Designing a minibinder against a Thripinae poly [ADP-ribose] polymerase

The target is poly [ADP-ribose] polymerase from Thripinae, possibly a single domain of it.

Target sequence: MAVVERTKVHAGTAEFQDVSEFFESRNVVHGKKLQVVSIERVHNGALEQRFKDKTQEYKQTFGQVRIVRAWHGTKKLNVAPILRNNFDVTKHGQSVGHRFGAGVSFSSMSGYASNYCDKTHSACMLLANVLVSNVVEVPENTGSRVPREPPFLPGRYPLRYDTTAKNKDTMDVFVKFDKDSFLPTHVVNFRRCAAPILYSYEEEDEEDDDDKSVTDTDSDYQVDDNFDDYNAFYGFGAADDEDD

Starting minibinder: SLDEIVEELGFDPEDFQTYLAESIEIAEEMLASPDAPPDADFLLKADRPEYVDQVFDDFIEEQLAAR

Predicted starting complex, target first:
Amino acid sequence: MAVVERTKVHAGTAEFQDVSEFFESRNVVHGKKLQVVSIERVHNGALEQRFKDKTQEYKQTFGQVRIVRAWHGTKKLNVAPILRNNFDVTKHGQSVGHRFGAGVSFSSMSGYASNYCDKTHSACMLLANVLVSNVVEVPENTGSRVPREPPFLPGRYPLRYDTTAKNKDTMDVFVKFDKDSFLPTHVVNFRRCAAPILYSYEEEDEEDDDDKSVTDTDSDYQVDDNFDDYNAFYGFGAADDEDD
Amino acid sequence: SLDEIVEELGFDPEDFQTYLAESIEIAEEMLASPDAPPDADFLLKADRPEYVDQVFDDFIEEQLAAR
């Protein structure tokens, strides 16, 4: 039976830096920054072999394939089963409707994927390698019918697109329907922290554009040395006062 | 038991209450997002026993990691 190995990726290594930079780019959500706490590398030889075999199948079927890194948000309690058995295309859509298809959803943006994680300070997210050959953009599914299969490739019946997406250029949200066309590679443990008050070069460059400063757009809360003190000062004190 | 954990770790129980209140705010903000999936089970109260237990476990892990 396959053995799952989870190995700490030490801070200061190139691997840690690479995964962290991908996770932390464009990842402010709901006024919170998603901050990496720790990273584990995942090794499951059985799943890796099935991913390799599926890669060859895609090359033969579609003539080309690429590997895309992407995020998958889930509850912590789902992580161990996924690392053991892989993502399960048959279980997705069990929550209220998948917006872009009834398969396994991925995102190029950790912020988007974080909406599927535990609703807690600390959560975790999976990084995966995902096979992509032919992508079709599909409209958001707002009705009760959720497509369980992508559309047919033009002129290639009965072959279908392998991937549906909201935006195929950014791969901001995309869905896979084939088992083993994905491989979890890392677990990222993260914390939701209050985002720093915006202290931006844009504001300094746009000082003459402070016409709206009459509307109290002042960023005086930008305190250089207090980013780590968000609970005691930034988060609750100001919010509670504002709610009064 | 909480008493045994407090005695061993030396944390202030009010620190957990603050941590829990912040966690509930996070949950409420996530549920309000148009990008988040609906979660009817969570819409009731953030003081559900299972949620509180999960948050407590997270808090304890953070306390231990800080030592």

All structures and binding outcomes here are computational predictions, not measurements.

1. The first mutant changes the binder's Ser33 to Asp, Lys45 to Tyr and Gln54 to Leu, and predicted binding is weaker than for the starting design. In helix 3, Gln54 hydrogen bonds to the target's Asp118, whereas leucine can only rest against that residue and nearby Thr120. In the binder's loop, Asp33 gains a hydrogen bond to target His30, and position 45 has no lasting contact either way. The binder shifts, gaining loop contacts but losing some along helix 2, which may be a poor trade.

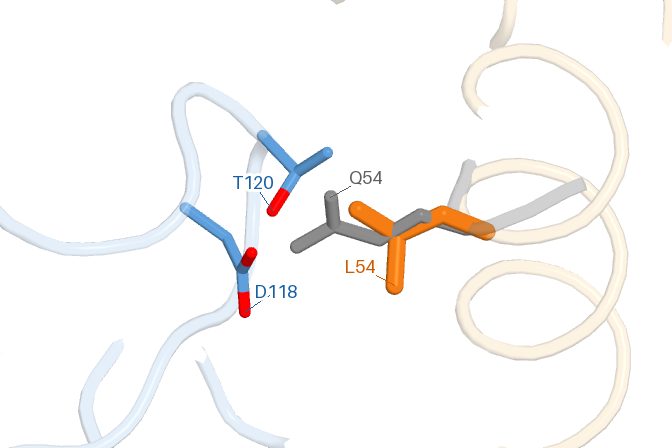
Gln54 to Leu beside target Asp118 and Thr120, with the old side chain gray, the new one orange and target residues blue. Throughout, dashed lines are the polar contacts of just the one model drawn; the discussion ignores those that don't recur across predictions.

2. Changing Glu22 to Lys, Glu29 to Lys and Asp39 to Gln makes predicted binding far weaker. In the starting design, Glu22 hydrogen bonds to the target's His121, while Glu29 and Asp39 form salt bridges with its Lys32 and Lys119. The mutant cannot be placed reliably, so its contacts are unknown. Removing three acids and putting a lysine opposite target Lys32 plausibly spoils the charge match.

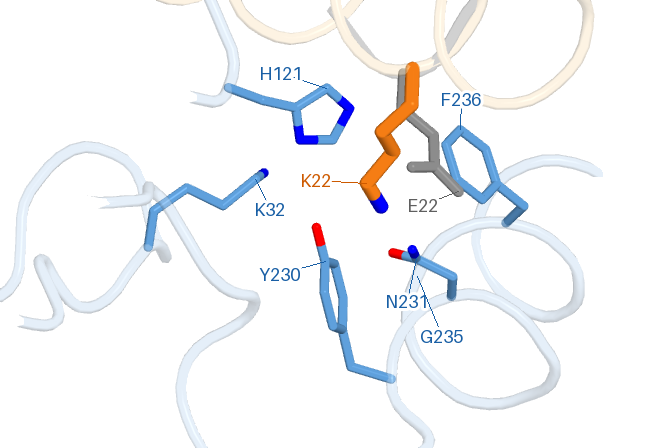
Glu22 to Lys, overlaid on the earlier pose, with target residues including Lys32 and His121.

3. With Ala27 to Tyr, Leu31 to Phe, Tyr51 to Trp and Glu62 to Arg, predicted binding is much weaker. The original Ala27 and Leu31 lie against the target's Lys119, and Tyr51 hydrogen bonds to its backbone, so larger rings may crowd this spot. Glu62 hydrogen bonds to target Ser122 and pairs with target Arg191, which an arginine would tend to repel. No dependable pose emerges to test either idea.

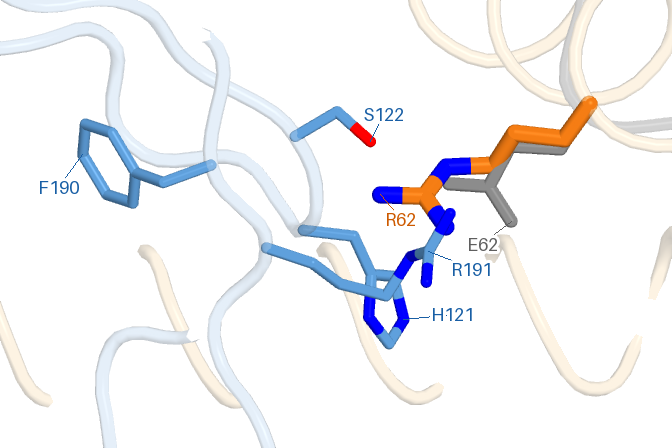
Glu62 to Arg, overlaid on the earlier pose near target His121, Ser122 and Arg191.

4. Next come Tyr19 to His, Glu29 to Asp, Asp35 to Gly and Ala36 to Glu. Predicted binding is far weaker, and the binder's placement is uncertain. Before the changes, Tyr19 meets the target's His121, Glu29 pairs with its Lys32, and loop residues Asp35 and Ala36 touch its Arg99 and Asn115. Aspartate keeps the charge at position 29 but has less reach, and glycine could loosen the loop.

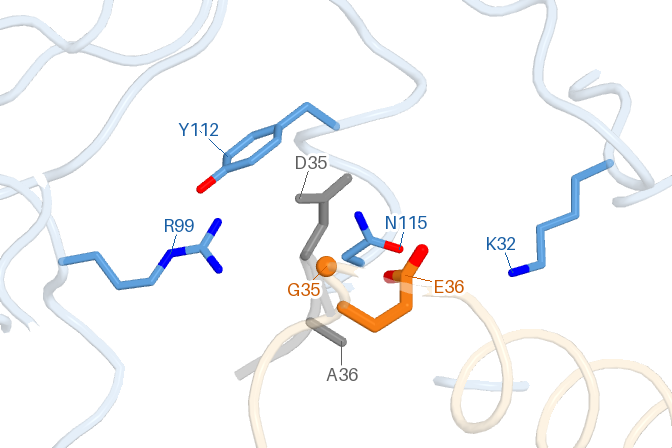
Asp35 to Gly and Ala36 to Glu, with target Lys32, Arg99, Tyr112 and Asn115.

5. Glu29 to Arg, Asp39 to Asn, Phe42 to Leu and Glu62 to Leu together give much weaker predicted binding. The replaced acids form salt bridges with the target's Lys32, Lys119 and Arg191, and Phe42 leans on that same Lys119. None of the new side chains is negative, which may explain why the mutant finds no convincing position on this basic surface.

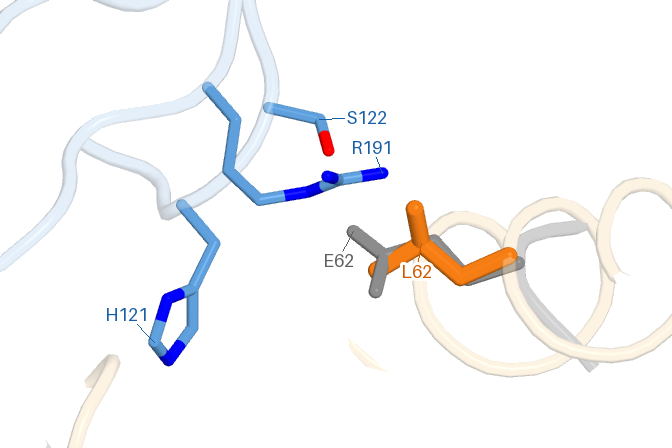
Glu62 to Leu, superimposed on the earlier pose beside target His121, Ser122 and Arg191.

6. This mutant carries Ser23 to Arg, Pro38 to Glu and Phe42 to Lys, and its predicted binding is far weaker. Ser23, in helix 2, only grazes the target's loop from Lys119 to His121, while Pro38 and Phe42 rest on target Val96 and Lys119. The new contacts cannot be read reliably. Two added positive charges near a target lysine, along with lost nonpolar packing, are a reasonable explanation.

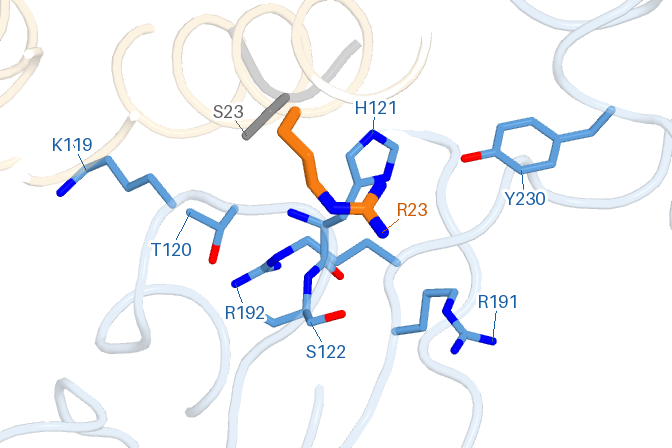
Ser23 to Arg on the earlier pose, with target residues including Lys119, Thr120 and His121.

7. After Glu22 to Ile, Asp35 to Glu, Pro38 to Phe and Val55 to Ser, predicted binding is much weaker, with no trustworthy pose. Isoleucine cannot reproduce the hydrogen bond from Glu22 to target His121, and replacing Pro38 may reshape the loop that meets target Val96 and Arg99. Val55 only skims target Thr120, so any cost there might lie in the stability of helix 3.

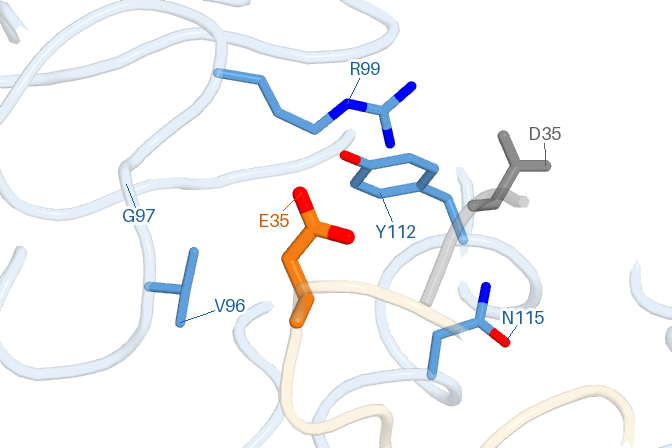
Asp35 to Glu, overlaid on the earlier pose near target Val96, Arg99 and Asn115.

8. Combining Glu22 to Arg, Phe42 to Met and Glu62 to Gln leaves predicted binding far weaker. The original residues contact the target's His121, Lys119, and Ser122 and Arg191, respectively, but the mutant's arrangement is unresolved. Glutamine could still hydrogen bond to the serine, though it cannot form a salt bridge with the arginine. Once more, a less negative binder seems a poor match.

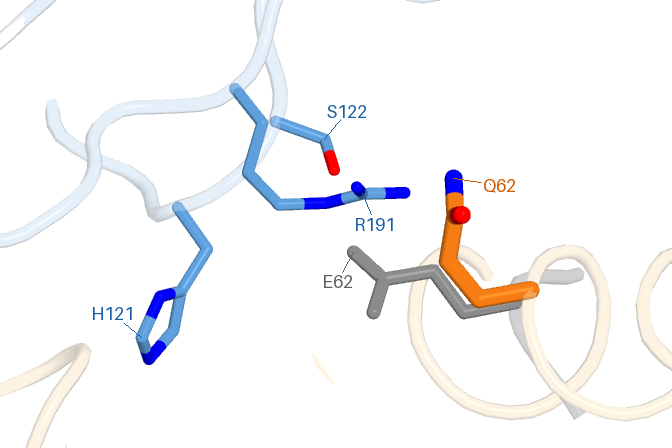
Glu62 to Gln on the earlier pose, with target His121, Ser122 and Arg191.

9. The changes are Tyr19 to Arg, Glu22 to Leu, Ser33 to Gly and Pro34 to Phe. Predicted binding is much weaker, and no reliable complex results. Tyr19 and Glu22 both pack against and hydrogen bond to the target's His121, whereas Ser33 and Pro34 only brush the target. Losing the aromatic ring or loosening the loop could each matter, but this mutant cannot tell us which change is costly.

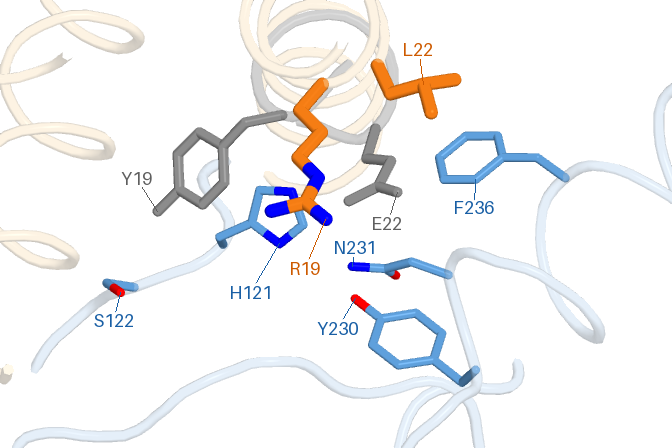
Glu22 to Leu and Tyr19 to Arg on the earlier pose, with target residues including His121 and Ser122.

10. With Ala27 to Val, Gln54 to Pro and Glu62 to Ile, predicted binding is weaker. The binder adopts a different pose, in which Val27 still touches the target's Lys119. Pro54 and Ile62 make no persistent contact, giving up the polar links to target Asp118, Ser122 and Arg191. Proline also lacks the backbone hydrogen that a helix relies on, so it may distort helix 3.

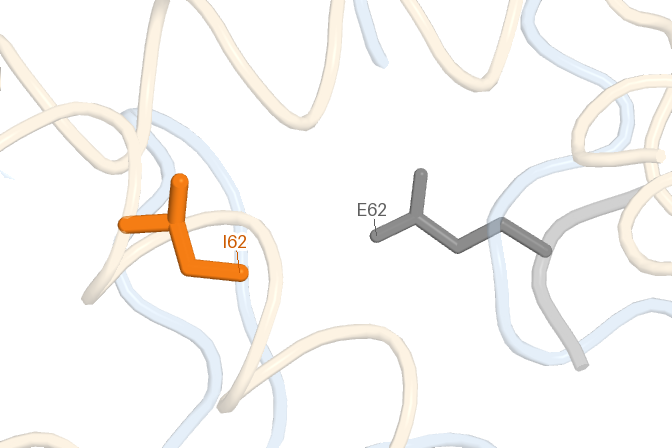
Glu62 to Ile, with the old binder laid onto the new pose and no target residue near enough to draw.

11. Tyr19 to Ser, Ile26 to Val and Gln54 to Lys make predicted binding far weaker. Tyr19 lies against the target's His121, and Ile26 sits among its Thr120, His121 and Arg192, so shrinking both probably removes useful packing. Lys54 could in principle pair with target Asp118, the partner of Gln54, but the pose is too uncertain to say. The starting design remains the best design so far.

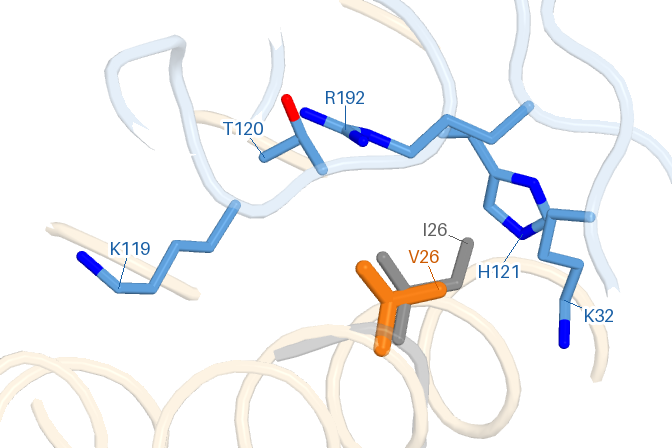
Ile26 to Val, superimposed on the earlier pose near target Thr120, His121 and Arg192.

12. With Glu22 to Leu, Ser23 to Asn and Lys45 to Tyr, predicted binding is far stronger. Where Ser23 hardly reached the target, Asn23 packs against its His121 and hydrogen bonds to that residue's backbone. Leu22 gives up a hydrogen bond but stays against the same histidine, and Tyr45 just brushes target Lys119. Elsewhere, Tyr19 loses its backbone hydrogen bond with target His121, Pro37 its contact with target Asn115, and Asp39 its salt bridge with target Lys119. The longer reach of the asparagine amide is the likeliest source of the gain, although it is not tested alone. Leu22 and Tyr45 each appeared in an earlier, rejected mutant, a reminder that a group's outcome does not judge each member. All three changes carry forward.

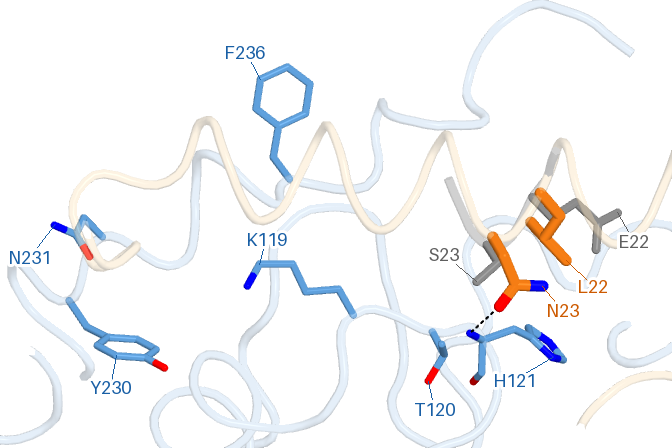
Ser23 to Asn and Glu22 to Leu, with target residues including Lys119, Thr120 and His121.

13. Adding Ile5 to Glu, Leu31 to Val, Ala40 to Asp and Asp53 to Gln gives stronger predicted binding than the best design so far. Val31 rests on the target's Lys119 as leucine did, and the other positions have no regular contact before or after. The contacts therefore do not explain the gain, though a more negative net charge might suit the basic site. These four changes are kept as well.

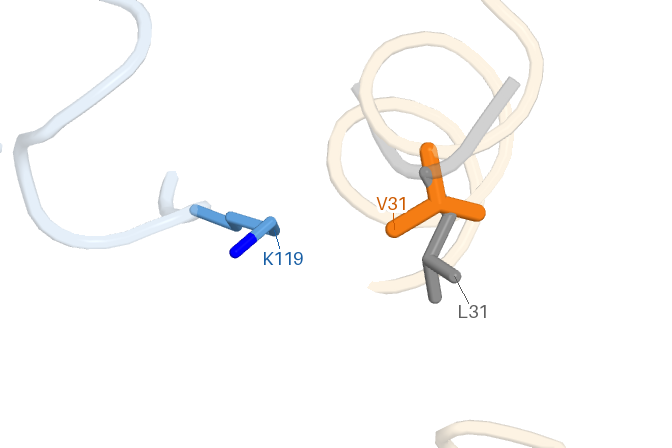
Leu31 to Val beside target Lys119.

14. On that design, Leu22 to Met, Pro37 to Ser and Tyr51 to Trp make predicted binding much weaker, with no clear placement. In the best design so far, Leu22 touches target His121, and Pro37 lies against target Tyr116 and, once again, Asn115. Tyr51 packs against target Thr120 and hydrogen bonds to the backbone of target Lys119. Tryptophan is bulkier and lacks the hydroxyl, a possible liability shared with mutant 3.

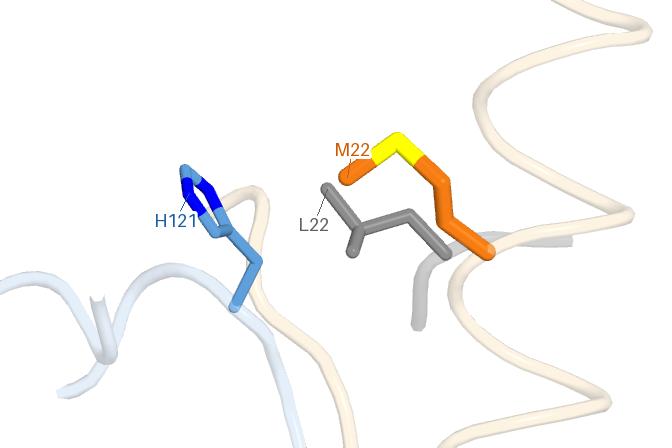
Leu22 to Met, overlaid on the earlier pose beside target His121.

15. For Ala27 to Gly, Ser33 to Asn and Asp35 to Ser, predicted binding is far weaker. In the best design so far, Ser33 hydrogen bonds to the target's His30, while Asp35 only grazes its Asn115. Glycine removes the methyl group that meets target Lys119 and may destabilize helix 2, and asparagine may not fit where serine does. Without a credible pose, both remain guesses.

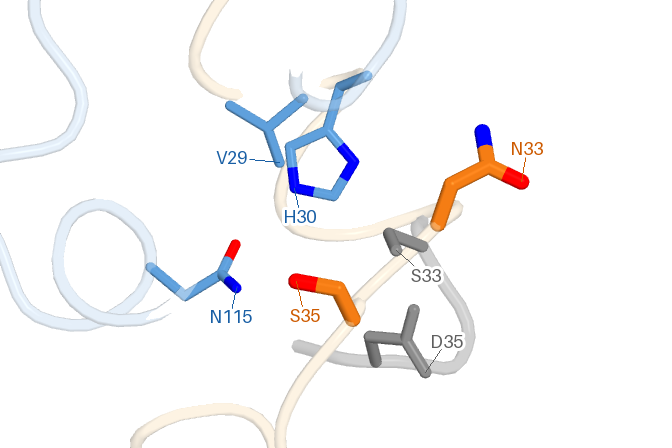
Asp35 to Ser and Ser33 to Asn on the earlier pose, with target Val29, His30 and Asn115.

16. Met30 to Ser, Ser33 to Tyr, Asp35 to Tyr and Pro37 to Glu yield much weaker predicted binding. In a shifted pose, Tyr33 lies against the target's His30 and Asn115, and Tyr35 spreads over its Arg99, Tyr112, Asn115 and Tyr116. However, Ser30 scarcely reaches the target, whereas Met30 packed against its Asn115, Lys119 and Arg192. Position 33 loses its hydrogen bond, Glu37 makes no lasting contact, and Val31 leaves target Lys119. New loop packing apparently cannot make up for these losses.

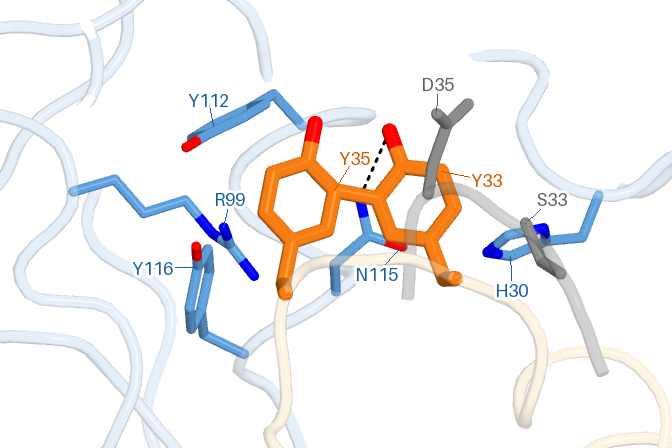
Asp35 to Tyr and Ser33 to Tyr in the new pose, with target His30, Arg99, Tyr112, Asn115 and Tyr116.

The best design overall is mutant 13, with far stronger predicted binding than the start. It carries Ile5 to Glu, Glu22 to Leu, Ser23 to Asn, Leu31 to Val, Ala40 to Asp, Lys45 to Tyr and Asp53 to Gln.

Final sequence: SLDEEVEELGFDPEDFQTYLALNIEIAEEMVASPDAPPDDDFLLYADRPEYVQQVFDDFIEEQLAAR

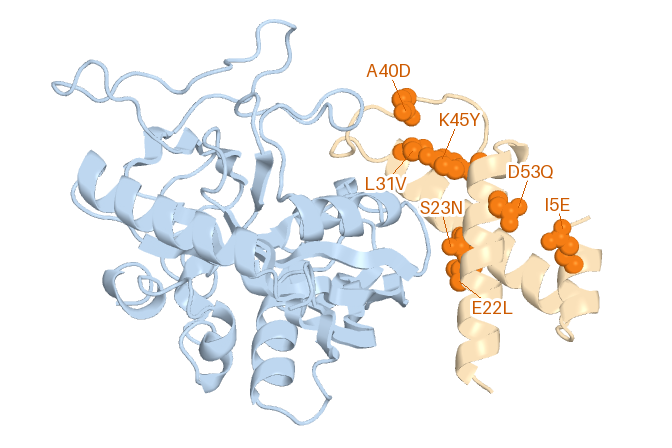
The whole final complex, with the target pale blue, the binder pale orange and side chains that differ from the start as orange spheres.

The predictions favor a binder whose helix 2 fits closely against the target's loop from Lys119 to His121. Aromatic Tyr19 and nonpolar Leu22 pack against target His121, while the amide of Asn23 hydrogen bonds to its backbone. Ile26 and Met30 supply nonpolar bulk that also reaches target Arg192, and the smaller Ala27 and Val31 lie against target Lys119.

Around this core, they favor matched polar partners: acids at binder positions 29 and 58 for target Lys32 and Lys76, and hydrogen bonds from Tyr51, Gln54 and Glu62 to the target's Lys119 backbone, Asp118 and Ser122. In the binder's loop, Ser33 meets target His30, and Pro37 rests on target Asn115 and Tyr116.

They disfavor mutants that add positive charge at the interface, crowd target Lys119 with larger rings, trim Ile26 or Met30, or put glycine or proline into the contacting helices. Because every mutant combines several changes, these preferences are inferred from patterns and are not established for any single residue.